# Nanobody mutations against Sphingomonas peptidase M4

The target is peptidase M4 from Sphingomonas, possibly a single domain of it.

Target sequence: MKPHILLPLLALSGALLPTAASAAPKPKLTMAQARAIALKRAPGAIKDAEYEHEGRGWRFSFDILQGKRIHEIGVDAMTGAIVEDKYEALDSKD

Starting nanobody, numbered sequentially along the chain: QVQLQESGGGLVQAGGSLRLSCAASGRTSSIAQMGWFRQAPGTEREFVAAIMVDDGSTYYADSVKGRFTISIDKAKNTVYLQMNSLKPEDTAVYYCAAFVERGYRITNNYWGQGTQVTVSS

Backbone model:
């Protein structure tokens, strides 16, 4: 058992490795690249940033603080296209 | 926990200059961005300038572009705002802010207590 089953049963080519970890694909853009795209569109300070699945794909989502208002920018994680560009309602009273 | 201490505010004549400083202390290694906001009485707080700690890129509100310069001394965890050609409209309390990242998220925001800038005509 040439290799006493190490290859096909235990540690073979990765086919038997637990694959429970793969949830989100690796984005083609880095967070920094997506952030630069968003801040060029909407200059401000990043209040919240996340990599998430929305609608048709994976995106970097930014809440950009421009005073009292939050400018929401979504950047497609694979292409860099702006896929969301809107303002939140006023939130300073919260 | 991040603490921010602003300094450098004061009274200045129109056309003059001031330099604000903001020293960060505490758990500063996760700070992704530092910036300045301002608020004049009876107005909304507004964005002034920000700098990304990782690559040093800078972003400005249109009202200050060309007159204000943000910079960072990463060794001192201190951000600066050089304000030139000051106008009475720049009169406000200036707040330093730091934005902390974990993984793909900005999760925490920290603010200083503010420093008053008054520009007289």

All structures here are computer models, and every effect on binding is predicted from them rather than measured.

## Phe99→Leu/Tyr104→Phe

Together, these CDR3 mutations are expected to reduce affinity. In the starting binder, Phe99 rests on target Ala45, Ile46 and Lys47, while Tyr104 lies against target Met31, Tyr51 and Phe60 and makes a backbone hydrogen bond with Glu50. The variant has no reliable docking geometry, so neither change can be singled out.

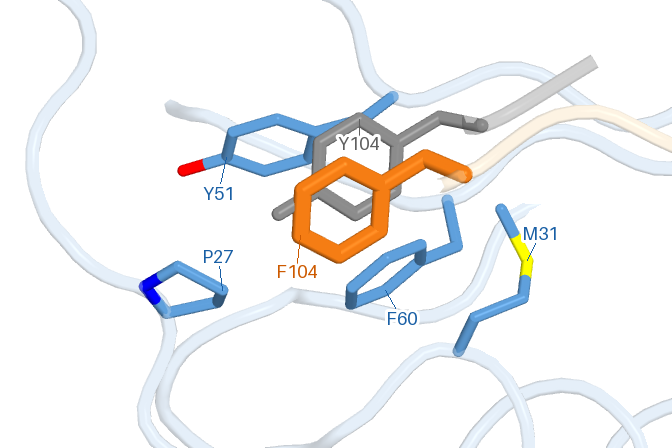
Tyr104→Phe near target Met31, Tyr51 and Phe60, with the old side chain gray, the new one orange and the target blue. Here and below, any dashes link polar atoms that lie close in one sampled model; the text goes by what most predictions agree on, which may be fewer bonds.

## Phe99→Leu/Tyr104→Arg

This pair also gives a poorer predicted binder than the start, again without a dependable pose. Arginine brings charge to a largely hydrophobic patch, but the shared Leu99 could equally be responsible. The starting design remains the current lead.

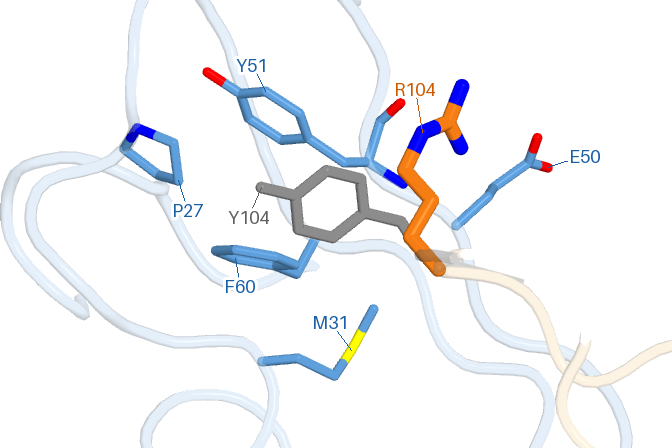
Tyr104→Arg, overlaid on the earlier pose, near target Met31, Glu50, Tyr51 and Phe60.

## Ala32→Leu/Tyr104→Thr

The modelled interaction gets stronger, and this variant becomes the current lead. In CDR1, Leu32 just reaches target Arg35, where alanine had no steady contact. Thr104 gives up the tyrosine's contacts and only grazes target Ala49, and binder Met52 leaves target Leu39. These contacts hardly explain the gain, but the aromatic ring at 104 appears dispensable.

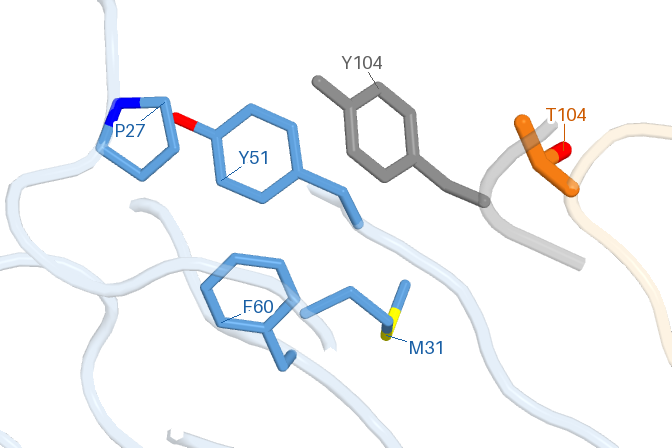
Tyr104→Thr near target Pro27, Met31, Tyr51 and Phe60.

## Leu32→Pro/Tyr59→Phe

The result is a large predicted loss, with no convincing pose. Proline replaces the leucine near target Arg35 and may distort CDR1. In CDR2, Phe59 removes the hydroxyl from a ring that sits on target Leu39. Either could be the cause.

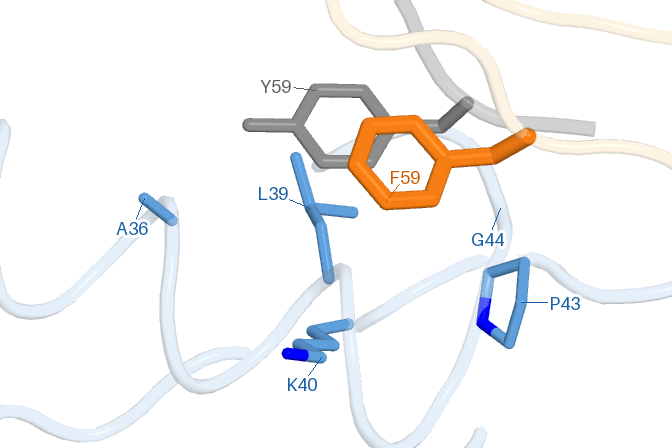
Tyr59→Phe near target Leu39, Lys40 and Pro43.

## Phe99→Met

This mutation is expected to enhance affinity and is carried forward. Both side chains lie against target Ala45, by now the phenylalanine's only partner, and binder Phe47 loses its contact with target Gln66. With no new contact to point to, my inference is that a slender, flexible chain fits this spot better than a rigid ring.

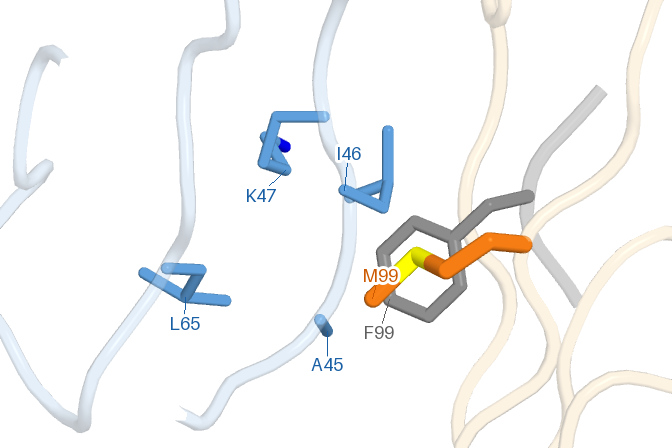
Phe99→Met near target Ala45, Ile46, Lys47 and Leu65.

## Asp54→Gly/Tyr59→Asn

With these CDR2 changes the modelled interaction gets weaker. Glycine removes the salt bridge from Asp54 to target Arg35. Asn59 still touches target Leu39 and hydrogen-bonds to the backbone of target Gly44, while binder Gln33 loses its own bond to that glycine. The new bond apparently fails to make up for the losses.

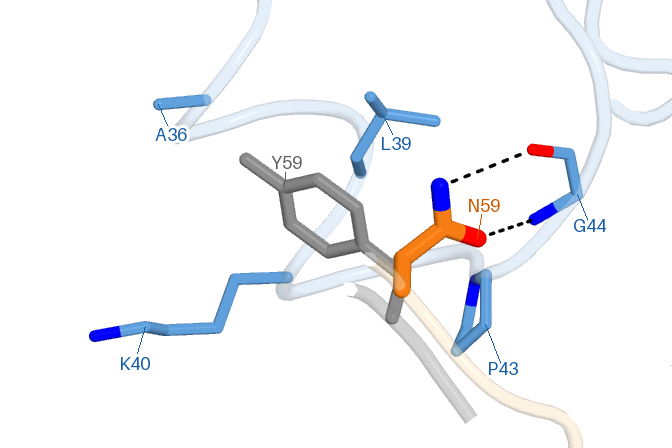
Tyr59→Asn near target Leu39, Lys40 and Gly44.

## Met52→Tyr/Asp54→Leu

This variant is a much poorer predicted binder and cannot be placed reliably. In the current lead, both positions engage target Arg35, Met52 through packing and Asp54 through charge. Adding a ring while removing the carboxylate probably spoils the fit around that arginine.

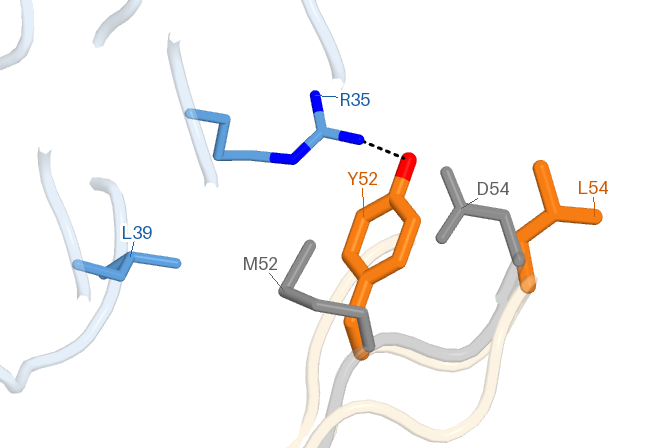
Met52→Tyr/Asp54→Leu near target Arg35 and Leu39.

## Met52→Trp

Tryptophan here causes a large predicted loss by itself, and the pose is again uncertain. Methionine can bend along the aliphatic stem of target Arg35, whereas an indole is probably too bulky for the space beside the target helix.

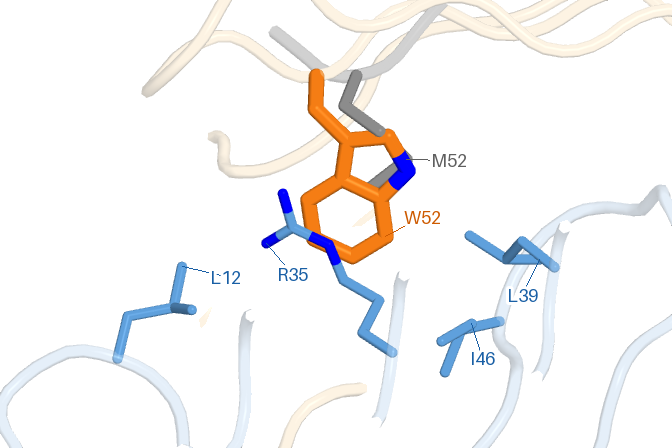
Met52→Trp near target Arg35, Leu39 and Ile46.

## Gln33→Met/Asp54→Gly

The pair is expected to reduce affinity sharply, and no trustworthy complex emerges. Binder Gln33 sits against target Ala45 and hydrogen-bonds to the backbone of Gly44 and Ile46, which methionine's side chain cannot mimic. The salt bridge to target Arg35 is removed too, so the damage may be shared.

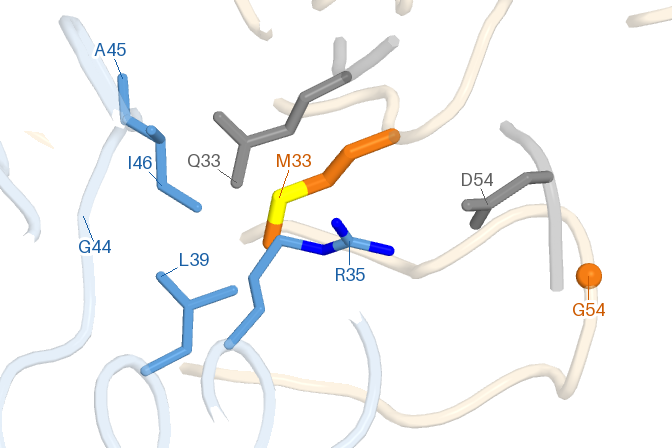
Gln33→Met/Asp54→Gly near target Arg35, Gly44, Ala45 and Ile46.

## Arg105→Lys

Predicted binding is essentially unchanged, and the current lead stands. In CDR3, Arg105 forms salt bridges with target Asp48 and Glu50, while lysine keeps only the one to Glu50. The bridge to Asp48 seems to add little.

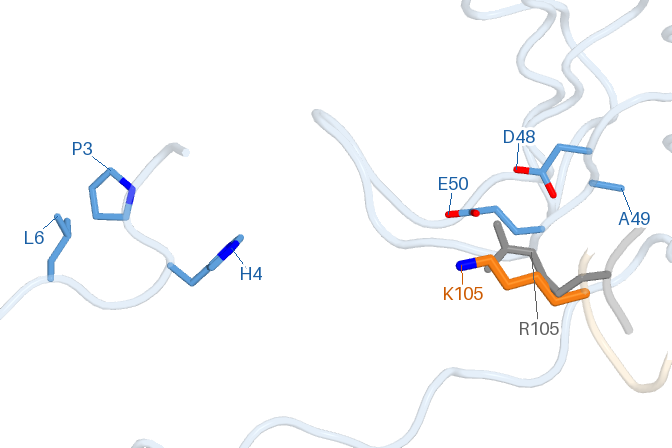
Arg105→Lys near target Asp48, Ala49 and Glu50.

## Met99→Trp

The modelled interaction gets much weaker. Tryptophan still contacts target Ala45, but framework Phe37 of the binder loses touch with target Gly67. Since methionine also improves on phenylalanine here, a large ring may hold the neighbouring surfaces apart.

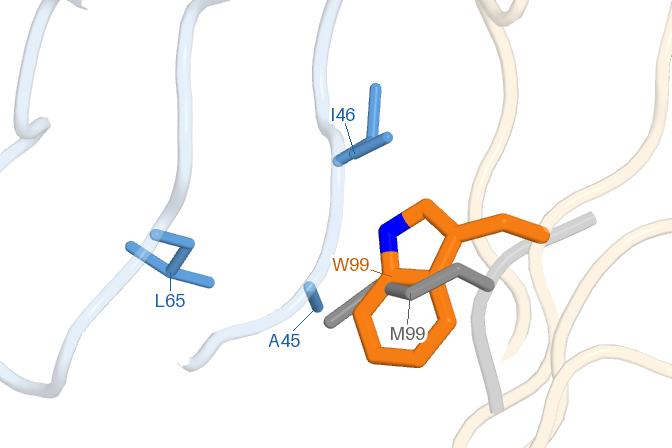
Met99→Trp near target Ala45, Ile46 and Leu65.

## Arg105→Leu

This mutation is about neutral for predicted affinity and is not kept. The salt bridges disappear, but Leu105 settles against target Ala49 and makes a backbone hydrogen bond with it. Binder Thr107 gains a hydrogen bond to the backbone of target Ile46, and binder Asn109 one to target Lys47. Closer pairing with the target strand may compensate for the missing charge.

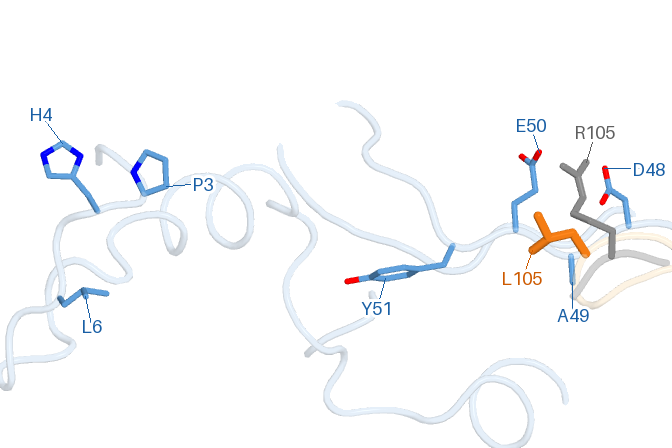
Arg105→Leu near target Asp48, Ala49, Glu50 and Tyr51.

## Thr107→Val/Asn109→Thr

These CDR3 mutations bring a predicted gain and join the current lead. Neither residue at 107 has a steady target contact at this stage, and Thr109 only brushes target Lys47, against which asparagine packed. The contacts do not account for the result. Both new residues favor β structure, so they may help the loop stay extended.

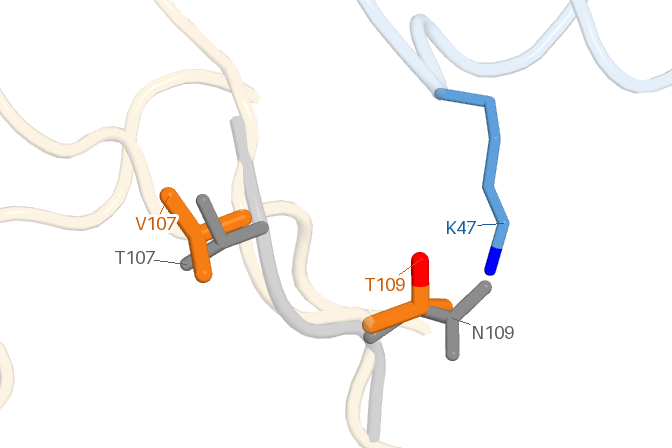
Thr107→Val/Asn109→Thr near target Lys47.

## Tyr59→Arg

Arginine makes a far poorer predicted binder, with no settled pose. It replaces the ring that covers target Leu39 and would put a positive charge near target Lys40. Lost packing and repulsion are both plausible causes.

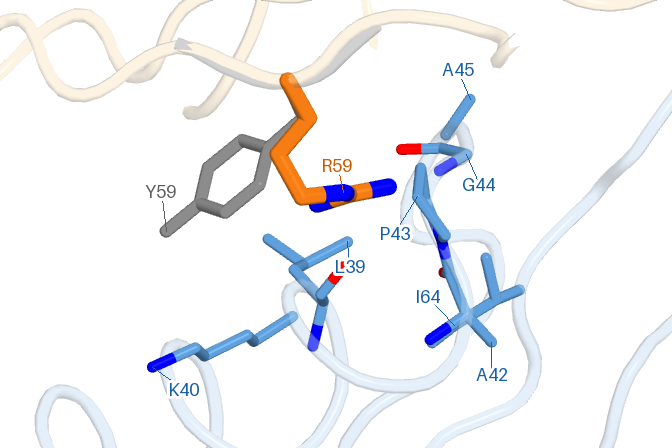
Tyr59→Arg, overlaid on the earlier pose, near target Leu39, Lys40 and Pro43.

## Ile31→Thr

This CDR1 variant is a better predicted binder and becomes the current lead. Neither side chain contacts the target steadily. Elsewhere, binder Arg45 loses a hydrogen bond to the backbone of target Gly67, and binder Met52 loses a contact it had regained with target Leu39. The benefit is presumably indirect, perhaps through the shape of the loop.

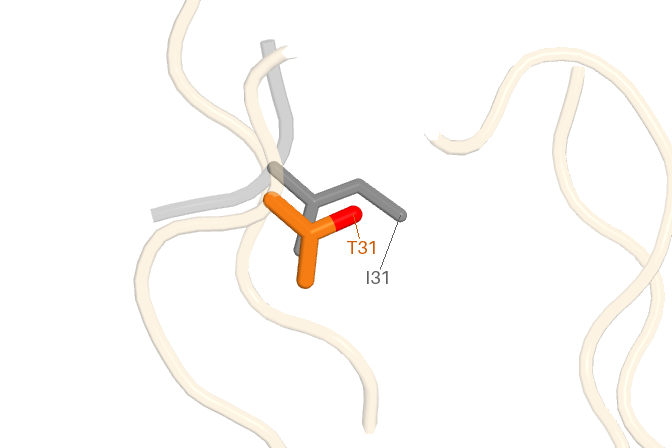
Ile31→Thr, with no target residue close enough to be drawn.

## Met52→Ile

Isoleucine is expected to reduce affinity. It packs against target Leu39 instead of Arg35, and binder Asp54 loses its salt bridge to that arginine. This suggests that the unbranched methionine helps position Arg35 for the aspartate, a job that branched and aromatic side chains seem to do less well.

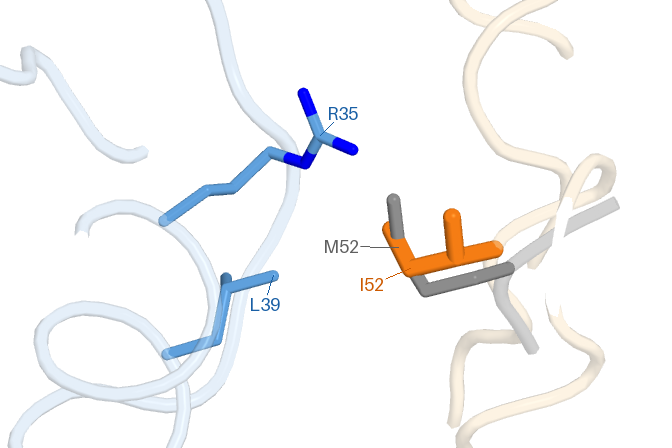
Met52→Ile near target Arg35 and Leu39.

## Leu32→Phe/Gln33→Val

The predicted loss is large, and the binding geometry becomes uncertain. In the current lead, Leu32 nestles against target Arg35 and Ile46, and Gln33 hydrogen-bonds to the backbone of target Gly44 and Ile46. Phenylalanine may crowd the site, and valine has no amide for those bonds; the effects cannot be separated.

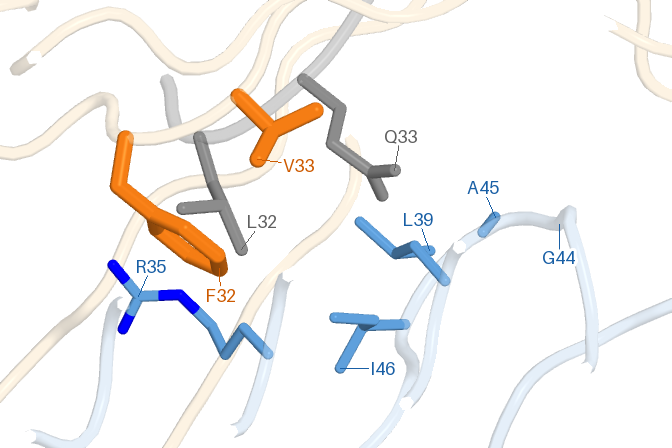
Leu32→Phe/Gln33→Val near target Arg35, Gly44 and Ile46.

## Ala50→Thr

The modelled interaction stays about the same, so alanine is retained. Either residue at this CDR2 position only skims target Gly44, suggesting that there is room for threonine but little for it to gain.

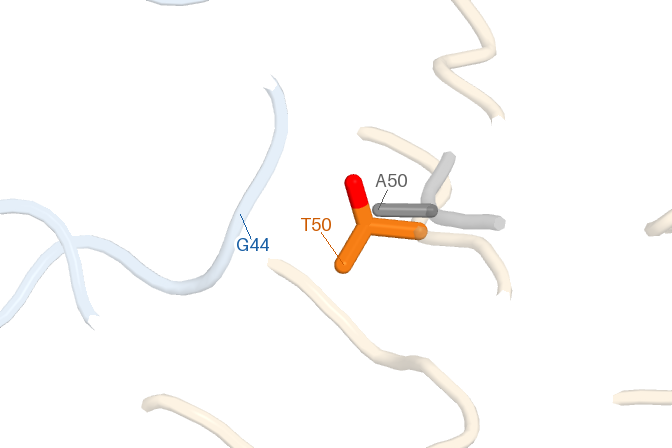
Ala50→Thr near target Gly44.

## Tyr59→Met/Arg105→Lys

This combination is expected to reduce affinity greatly. Met59 keeps target Leu39 but exchanges Lys40 for Pro43. Lys105 merely touches target Glu50, without arginine's salt bridges or its backbone bond to Ala49, and binder Val107 loses a backbone bond it now makes with target Lys47. Lysine alone was neutral earlier, which casts suspicion on Met59, although CDR3 has changed since then.

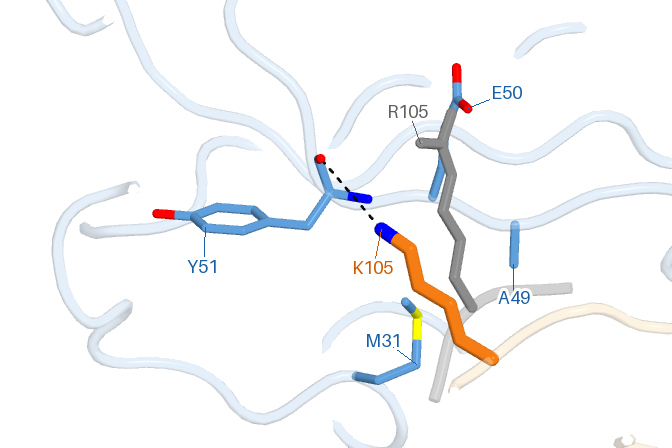
Arg105→Lys, with the old binder overlaid on the new pose, near target Ala49, Glu50 and Tyr51.

## The final design

The best design carries Ile31→Thr/Ala32→Leu/Phe99→Met/Tyr104→Thr/Thr107→Val/Asn109→Thr. It is a far better predicted binder than the start, and its interface is modelled with confidence.

Final sequence: QVQLQESGGGLVQAGGSLRLSCAASGRTSSTLQMGWFRQAPGTEREFVAAIMVDDGSTYYADSVKGRFTISIDKAKNTVYLQMNSLKPEDTAVYYCAAMVERGTRIVNTYWGQGTQVTVSS

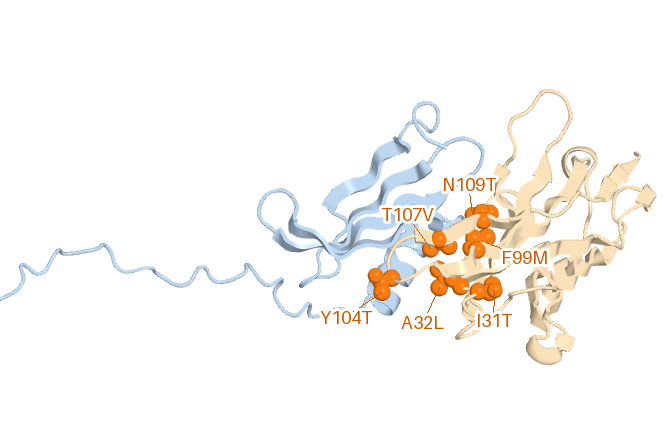
The final complex, with the target pale blue, the binder pale orange and side chains that differ from the start as orange spheres.

## What this target wants from a binder

At the target helix, the predictions favor flexible Met52 and acidic Asp54 around Arg35, with Tyr59 over Leu39 and Lys40. Along the target strand, they favor Leu32 against Ile46, the Gln33 amide bonding to the backbone, and slender Met99 on Ala45. The support for binder positions 32, 33 and 54 comes only from paired mutations.

CDR3 pairs with that strand through backbone bonds, from Arg105 to target Ala49 and from Val107 to Lys47. Arg105 also meets target Asp48 and Glu50, though its charge was dispensable in an earlier lead. Threonine is favored at 31 and suffices at 104 and 109. Binder framework residues Phe37, Glu44, Phe47 and Trp111, none of them varied, cover target Pro43 to Ala45 and parts of the stretch from Leu65 to Lys68.

The predictions argue against tryptophan at binder positions 52 and 99, isoleucine at 52, arginine at 59, and combinations that remove Gln33 or Asp54.